User: The target is the Glr2527 protein from Cyanobacteriota.

Target sequence: MFHATCLSKRYPTVKESTVADSTQIAENLDKTIAALQQGLTAIPPEQAVVVIDTWQQQLQGTDLAEDLGQLKAALTSGDVTGESLKAVLTDLGEDTGEVAADAGGEVATKLQQLSKLLTQAGGSL

Starting minibinder: SEELRRAMRERRRAREEEMRQMREELERMPESEESRMFRRLLNYAEPILDTLFELAEEDPSFAPIYQAMNDVFMIILAIMLRRLNN

Co-folded model of the target and the binder:
């Protein structure tokens, strides 16, 4: 569940934390940008875990955060199999769809498209 | 905020460069069901993420959703590419 910053009428936990969250969000984005600029295919899985952990904390209390926890566990254990990736992709697709239902407008349409893509990828593995 | 928008633009540039590199690696790979799925994910997700970026630029309240989906999707692509290279 996202806090107040972006979807206040769609996410009931959106409160005055928007200003404080924007500073934390910017710091987290800088860490993520540094990892992405190195190329995630070239960096160790433990750096990918740092990126996922950052977003898991930002999305705390949501089903998306639980999905990110599953992905993080797979990377940490080194057990990224077809079966584990299939499960994570399917769950992310379903939970992205729930976020889309709350968003509205073009954001909802694009999240629905991503939800479908993730679910299809999970089904094809 | 201006910091959030700057971070979004920098993240978009990083994604574009990484996706370009992933496409180059894909061209050197034999065709398989997994490589076709990877190409589908790469080709379909990019315009969707670009559209989400533009919407988040107009309404910064969606920036956290855009950035989270951008980063998570790029990590998934990276995992799949490593599997294809093994």

Every structure and binding outcome here is computed, and none is measured.

The first mutation is A68K, in the binder's third helix, where alanine touches target W55. Is it expected to bind worse than the start?

Expert: Yes, it is predicted to bind worse, so the start remains the working design. No reliable pose emerges, but a charge may be unwelcome beside this aromatic ring.

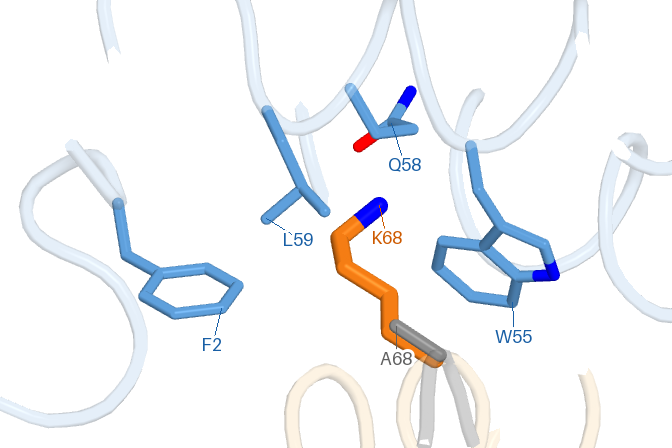
A68K, overlaid on the earlier pose near target W55 and L59, with the old side chain gray, the new orange and target residues blue. The close-ups each come from a single predicted structure, whose polar contacts are dashed; the description keeps to bonds found in a majority of the models.

User: Binder L55, in helix 2, touches target V107. Would L55I be expected to raise or lower binding?

Expert: Raise it, the predictions say, so it stays. Isoleucine reaches target K110, L111 and L114, suggesting that its branching fits this largely nonpolar surface better.

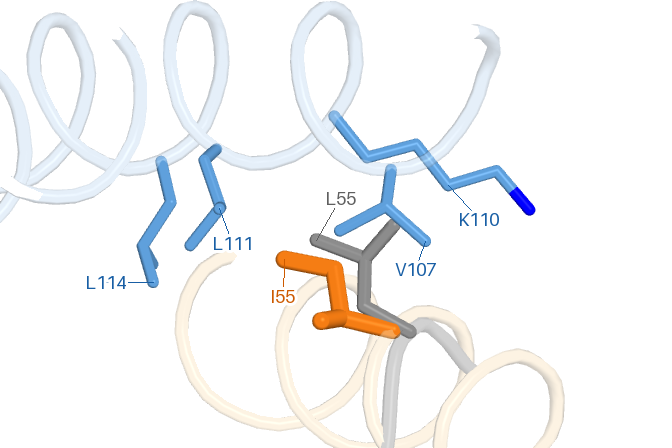
L55I by target V107, K110, L111 and L114, with the old binder overlaid on the new pose.

User: Next come E10A, A78G and R82N. Binder E10 has no lasting contact, A78 touches target L40, and R82 meets target T41 and hydrogen-bonds to the I43 backbone. Better, worse or the same?

Expert: About the same in prediction, so none is kept. Position 10 stays free, glycine only grazes target L40, and asparagine loses arginine's contacts, which seem dispensable.

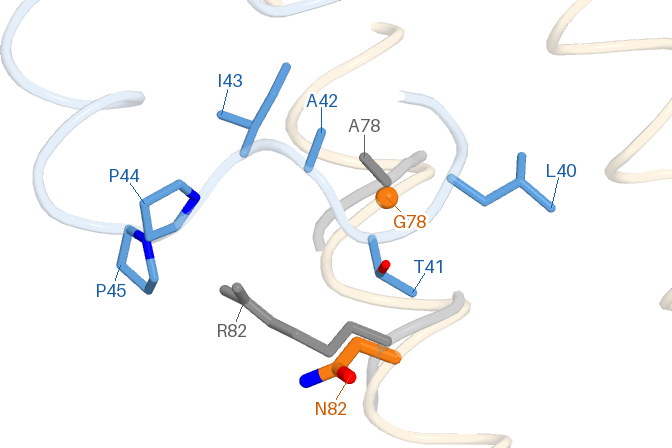
R82N and A78G near target L40, T41 and I43.

User: How do F62Y, A68M and I79Y stack up? Binder loop residue F62 touches target V99, V107 and L111, while in helix 3, A68 meets target W55 and I79 target L75.

Expert: Ahead in predicted binding, and all are kept. The pose shifts. Y62 retains target V107 and L111, M68 spans target W55, L59, L64 and L68, and Y79 touches target V80 and hydrogen-bonds to the G78 backbone. Methionine plausibly fills a greasy pocket unsuited to lysine, though no mutation is isolated.

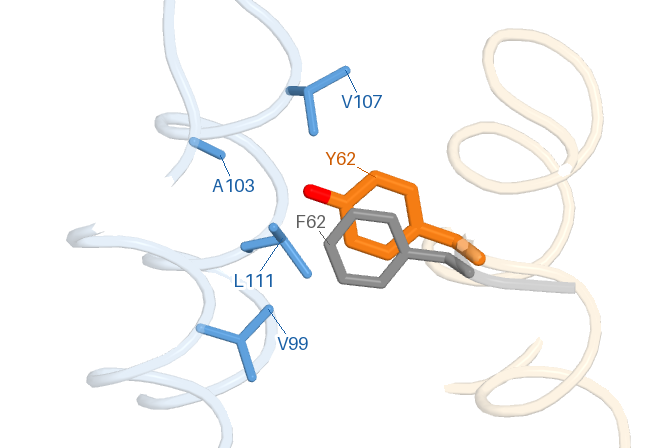
F62Y beside target V99, V107 and L111.

User: Binder R11, in helix 1, grazes target L36 and W55, and I65, in helix 3, touches target L64. Is R11K with I65L predicted to bind worse?

Expert: No, it is expected to bind better, and both join the working design. K11 meets target I33 and L65 meets target Y11. Either could improve the nonpolar fit.

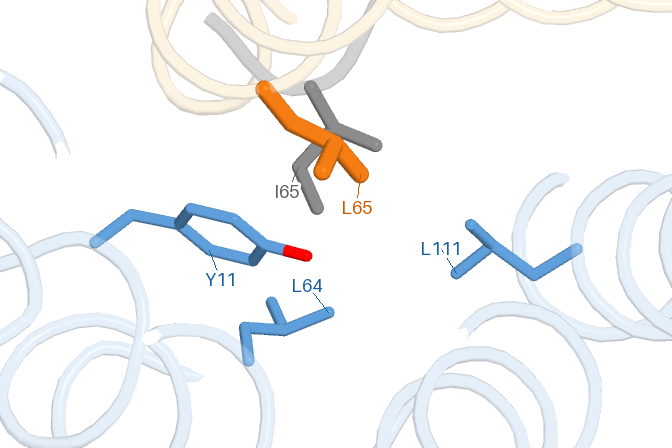
I65L near target Y11 and L64.

User: In binder helix 2, P47 grazes target L117 and T51 touches target K110, while Y79 rests on target L75 and V80. Are P47Y, T51D and Y79V predicted to raise or lower binding?

Expert: Lower it sharply, by prediction, so they are dropped. The pose moves, Y47 finds no partner, D51 forms a salt bridge with target K110, and V79 switches to target L85. Losing tyrosine's bulk may hurt, but the blame cannot be separated.

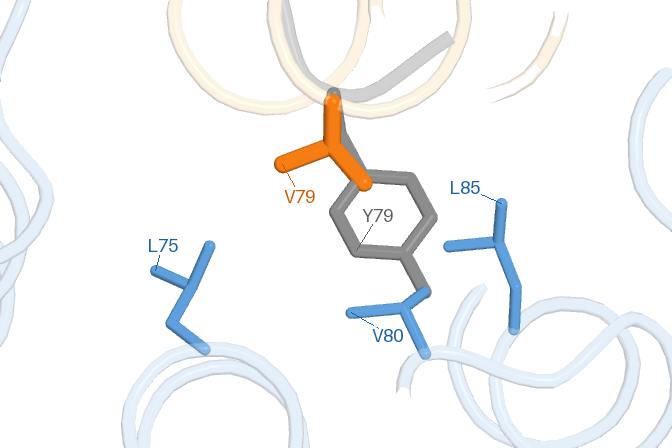
Y79V by target L75, V80 and L85, with the old binder overlaid on the new pose.

User: Binder E18, in helix 1, touches target L40. Is E18R better, worse or the same?

Expert: The same, as modelled, and it is set aside. Arginine only brushes target L40 and T41, so charge here seems to matter little.

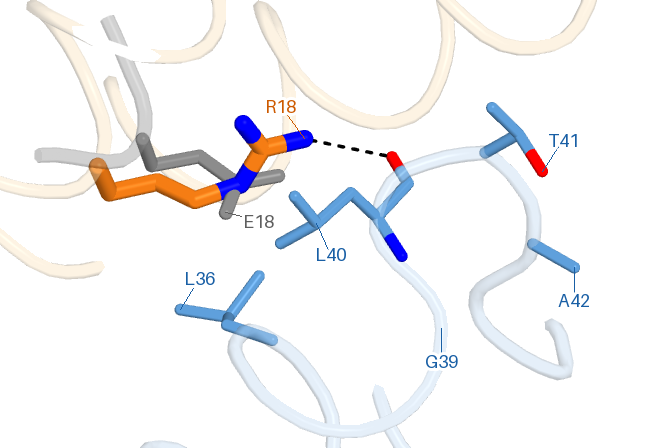
E18R near target L40 and T41.

User: Binder D71, in helix 3, touches target V51 and hydrogen-bonds to W55. How does D71V compare?

Expert: Behind in predicted binding, so aspartate stays. Valine keeps target V51 but cannot accept a hydrogen bond from the tryptophan, the likely cost.

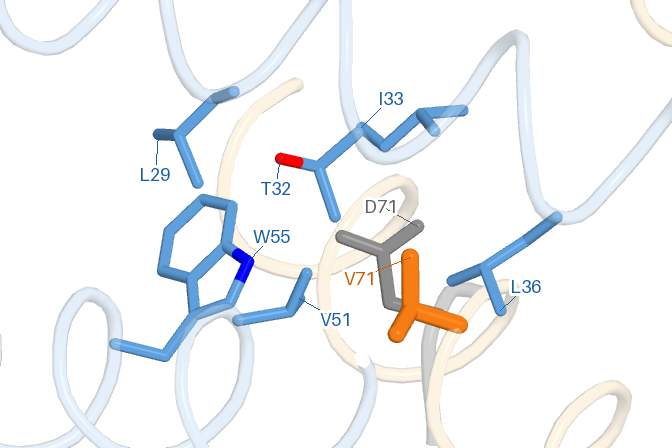
D71V beside target V51 and W55.

User: Binder I76, also in helix 3, lies against target L71 and L85. Is I76V expected to bind worse?

Expert: Yes, the prediction is worse, and it is discarded. Valine touches both leucines too, so the contacts offer no explanation, though it may fill the space less snugly.

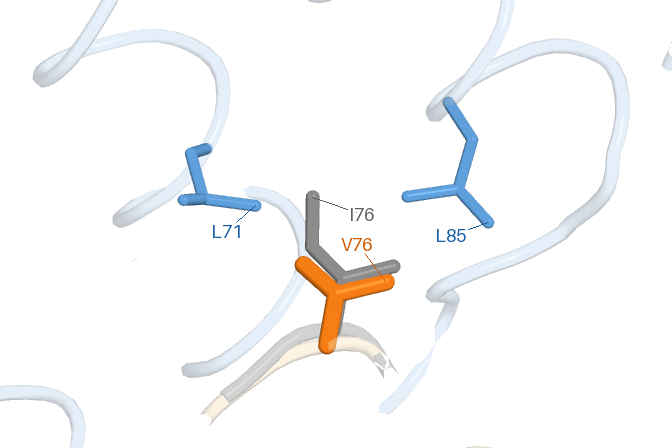
I76V with target L71 and L85.

User: Would E18R, P47Q, S61R and A78N be expected to raise or lower binding? Binder E18 touches target L40, P47 grazes target L117, loop residue S61 skims target H3, L7, Y11 and V14, and A78 has no lasting partner.

Expert: Raise it, as modelled, and all four carry forward. R18 meets target T41, Q47 meets target L117, N78 brushes target T41 and I43, and R61 holds no contact. E18R alone is predicted to be neutral, so the gain probably involves the others.

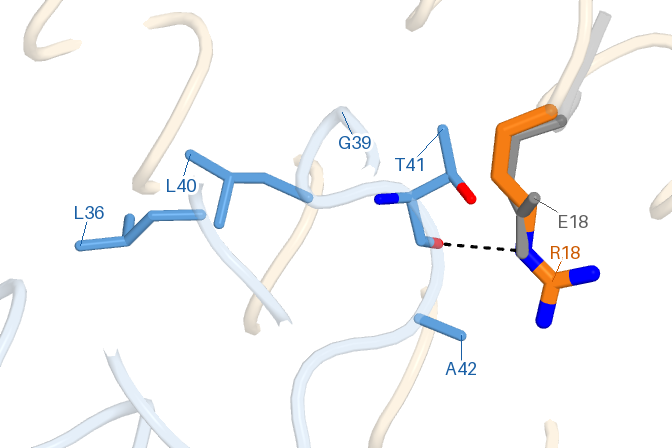
E18R beside target L40 and T41.

User: Binder R82, in helix 3, hydrogen-bonds to the target's I43 backbone. Is R82N alone better, worse or the same?

Expert: Predicted to be the same, so arginine remains. Asparagine trades that bond for contact with target T41, again suggesting the bond adds little.

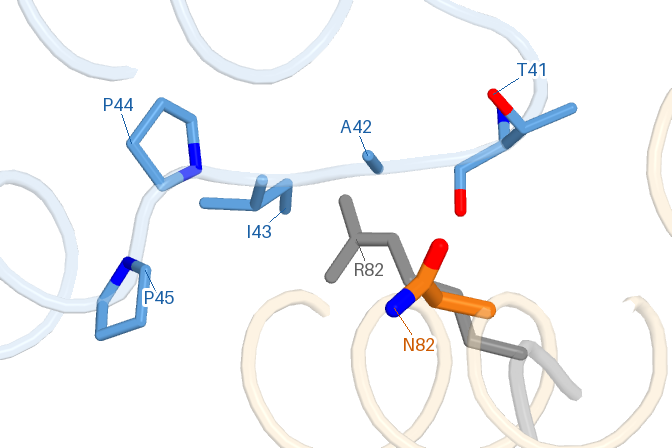
R82N near target T41 and I43.

User: In binder helix 2, Y44 covers target L117, Q120, A121 and S124, and L52 touches target L114. How do Y44E and L52F stack up?

Expert: Far behind in the predictions, and neither is kept. The pose shifts, E44 has only a hydrogen bond to target S124, and F52 still meets target L114. Lost ring contact, crowding at 52, or both could be responsible.

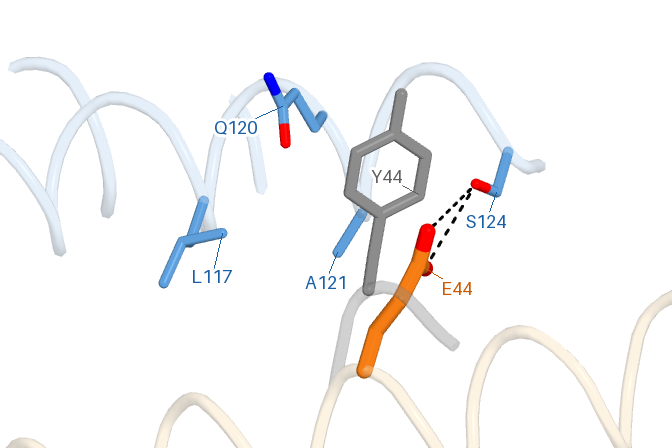
Y44E by target L117, Q120, A121 and S124.

User: Is Y44R, replacing that same tyrosine, predicted to bind worse?

Expert: Yes, worse is expected, so tyrosine stays. Arginine hydrogen-bonds to target Q120 and touches A121 but loses L117 and S124. The broad ring probably covers this helix better.

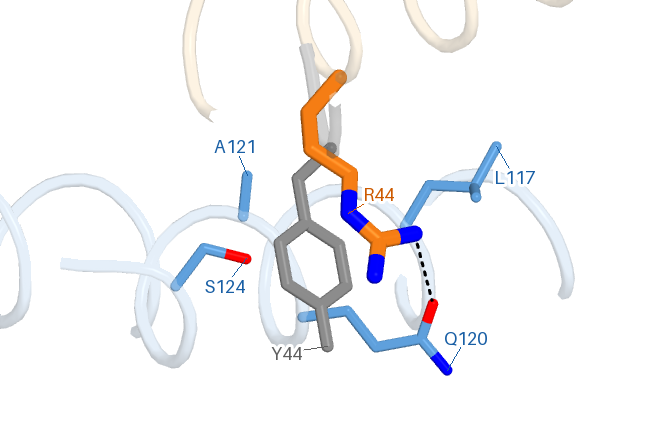
Y44R by target L117, Q120, A121 and S124.

User: Binder R12, in helix 1, has no lasting target contact. Is R12Q predicted to raise or lower binding?

Expert: Neither, as computed, and it is not adopted. Glutamine also finds no partner, which probably explains the tie.

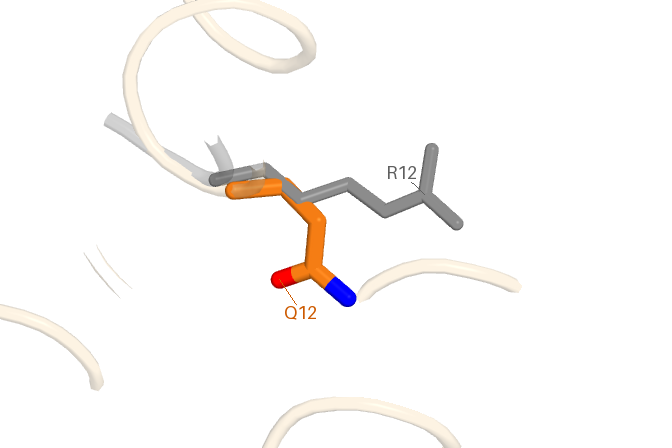
R12Q, with no target residue close enough to draw.

User: Binder Y44 still covers its patch, I48 in the same helix touches target L114, L117 and L118, and Q67 in helix 3 touches target W55. Are Y44F, I48A and Q67E together better, worse or the same?

Expert: Much worse by prediction, so all are dropped. F44 keeps only target A121, A48 just grazes target L114 and L117, and E67 still meets target W55. Thinner coverage of that leucine-rich helix is a plausible cause, though none is tested alone.

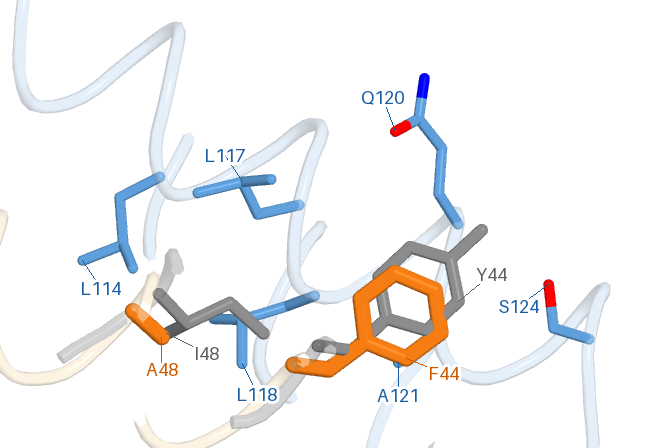
Y44F and I48A along target L114, L117, L118 and A121.

User: Binder L52 touches target L114. How does L52A compare?

Expert: Ahead in predicted binding, making it the working design. Alanine still reaches target L114, and binder T51 and I55 gain contact there. A small side chain may let the helices settle closer, consistent with the poor result that includes L52F.

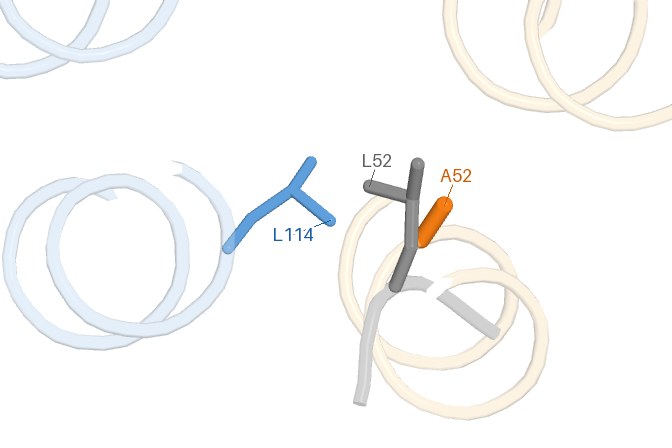
L52A beside target L114.

User: Binder E58, in helix 2, forms a salt bridge with target K110 but sits near the like-charged E106. R82 bonds to the target's I43 backbone and touches P45. Is E58L with R82N expected to bind worse?

Expert: No, it is predicted to bind about the same, so neither is kept. The pose shifts, L58 touches target E106, V107 and K110, and N82 loses contact. Binder E54 takes over the salt bridge, perhaps compensating.

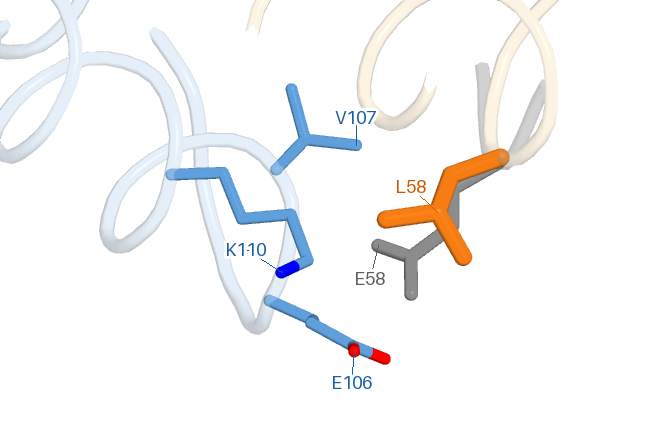
E58L near target E106, V107 and K110.

User: Which design is best overall, and what does this target want?

Expert: The L52A working design is predicted to bind far better than the start, with a confidently modelled interface. It carries R11K, E18R, P47Q, L52A, L55I, S61R, F62Y, I65L, A68M, A78N and I79Y.

Its sequence is: SEELRRAMREKRRAREERMRQMREELERMPESEESRMFRRLLNYAEQILDTAFEIAEEDPRYAPLYQMMNDVFMIILNYMLRRLNN

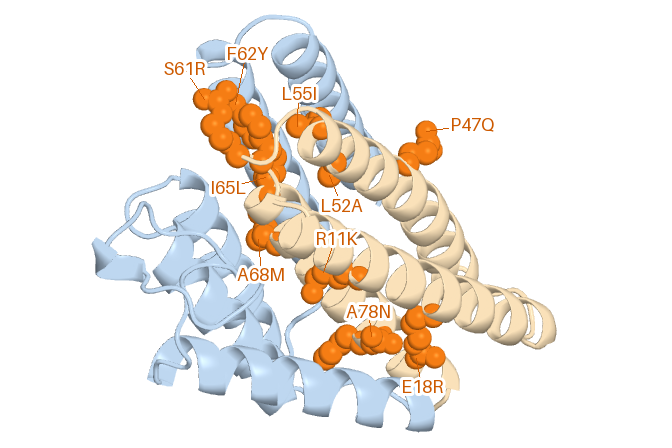
The final complex, with the target pale blue, the binder pale orange and changed side chains as orange spheres.

The predictions favor well-fitted, mostly nonpolar contacts from two binder helices. Along the target's K110 to S124, helix 2 does best with tyrosine at 44, isoleucine at 48 and 55, and a small alanine at 52. Helix 3 does best with methionine at 68 among target W55 and nearby leucines, a hydrogen-bond acceptor at 71 for that tryptophan, isoleucine at 76 against target L71 and L85, and tyrosine at 79 by target L75 and V80. Support for I48, M68 and Y79 comes from combined mutations and is less certain.

Binder positions 12 and 82 appear tolerant. The predictions argue against lysine at 68, charged replacements for Y44, valine at 71 or 76, and possibly extra bulk at 52.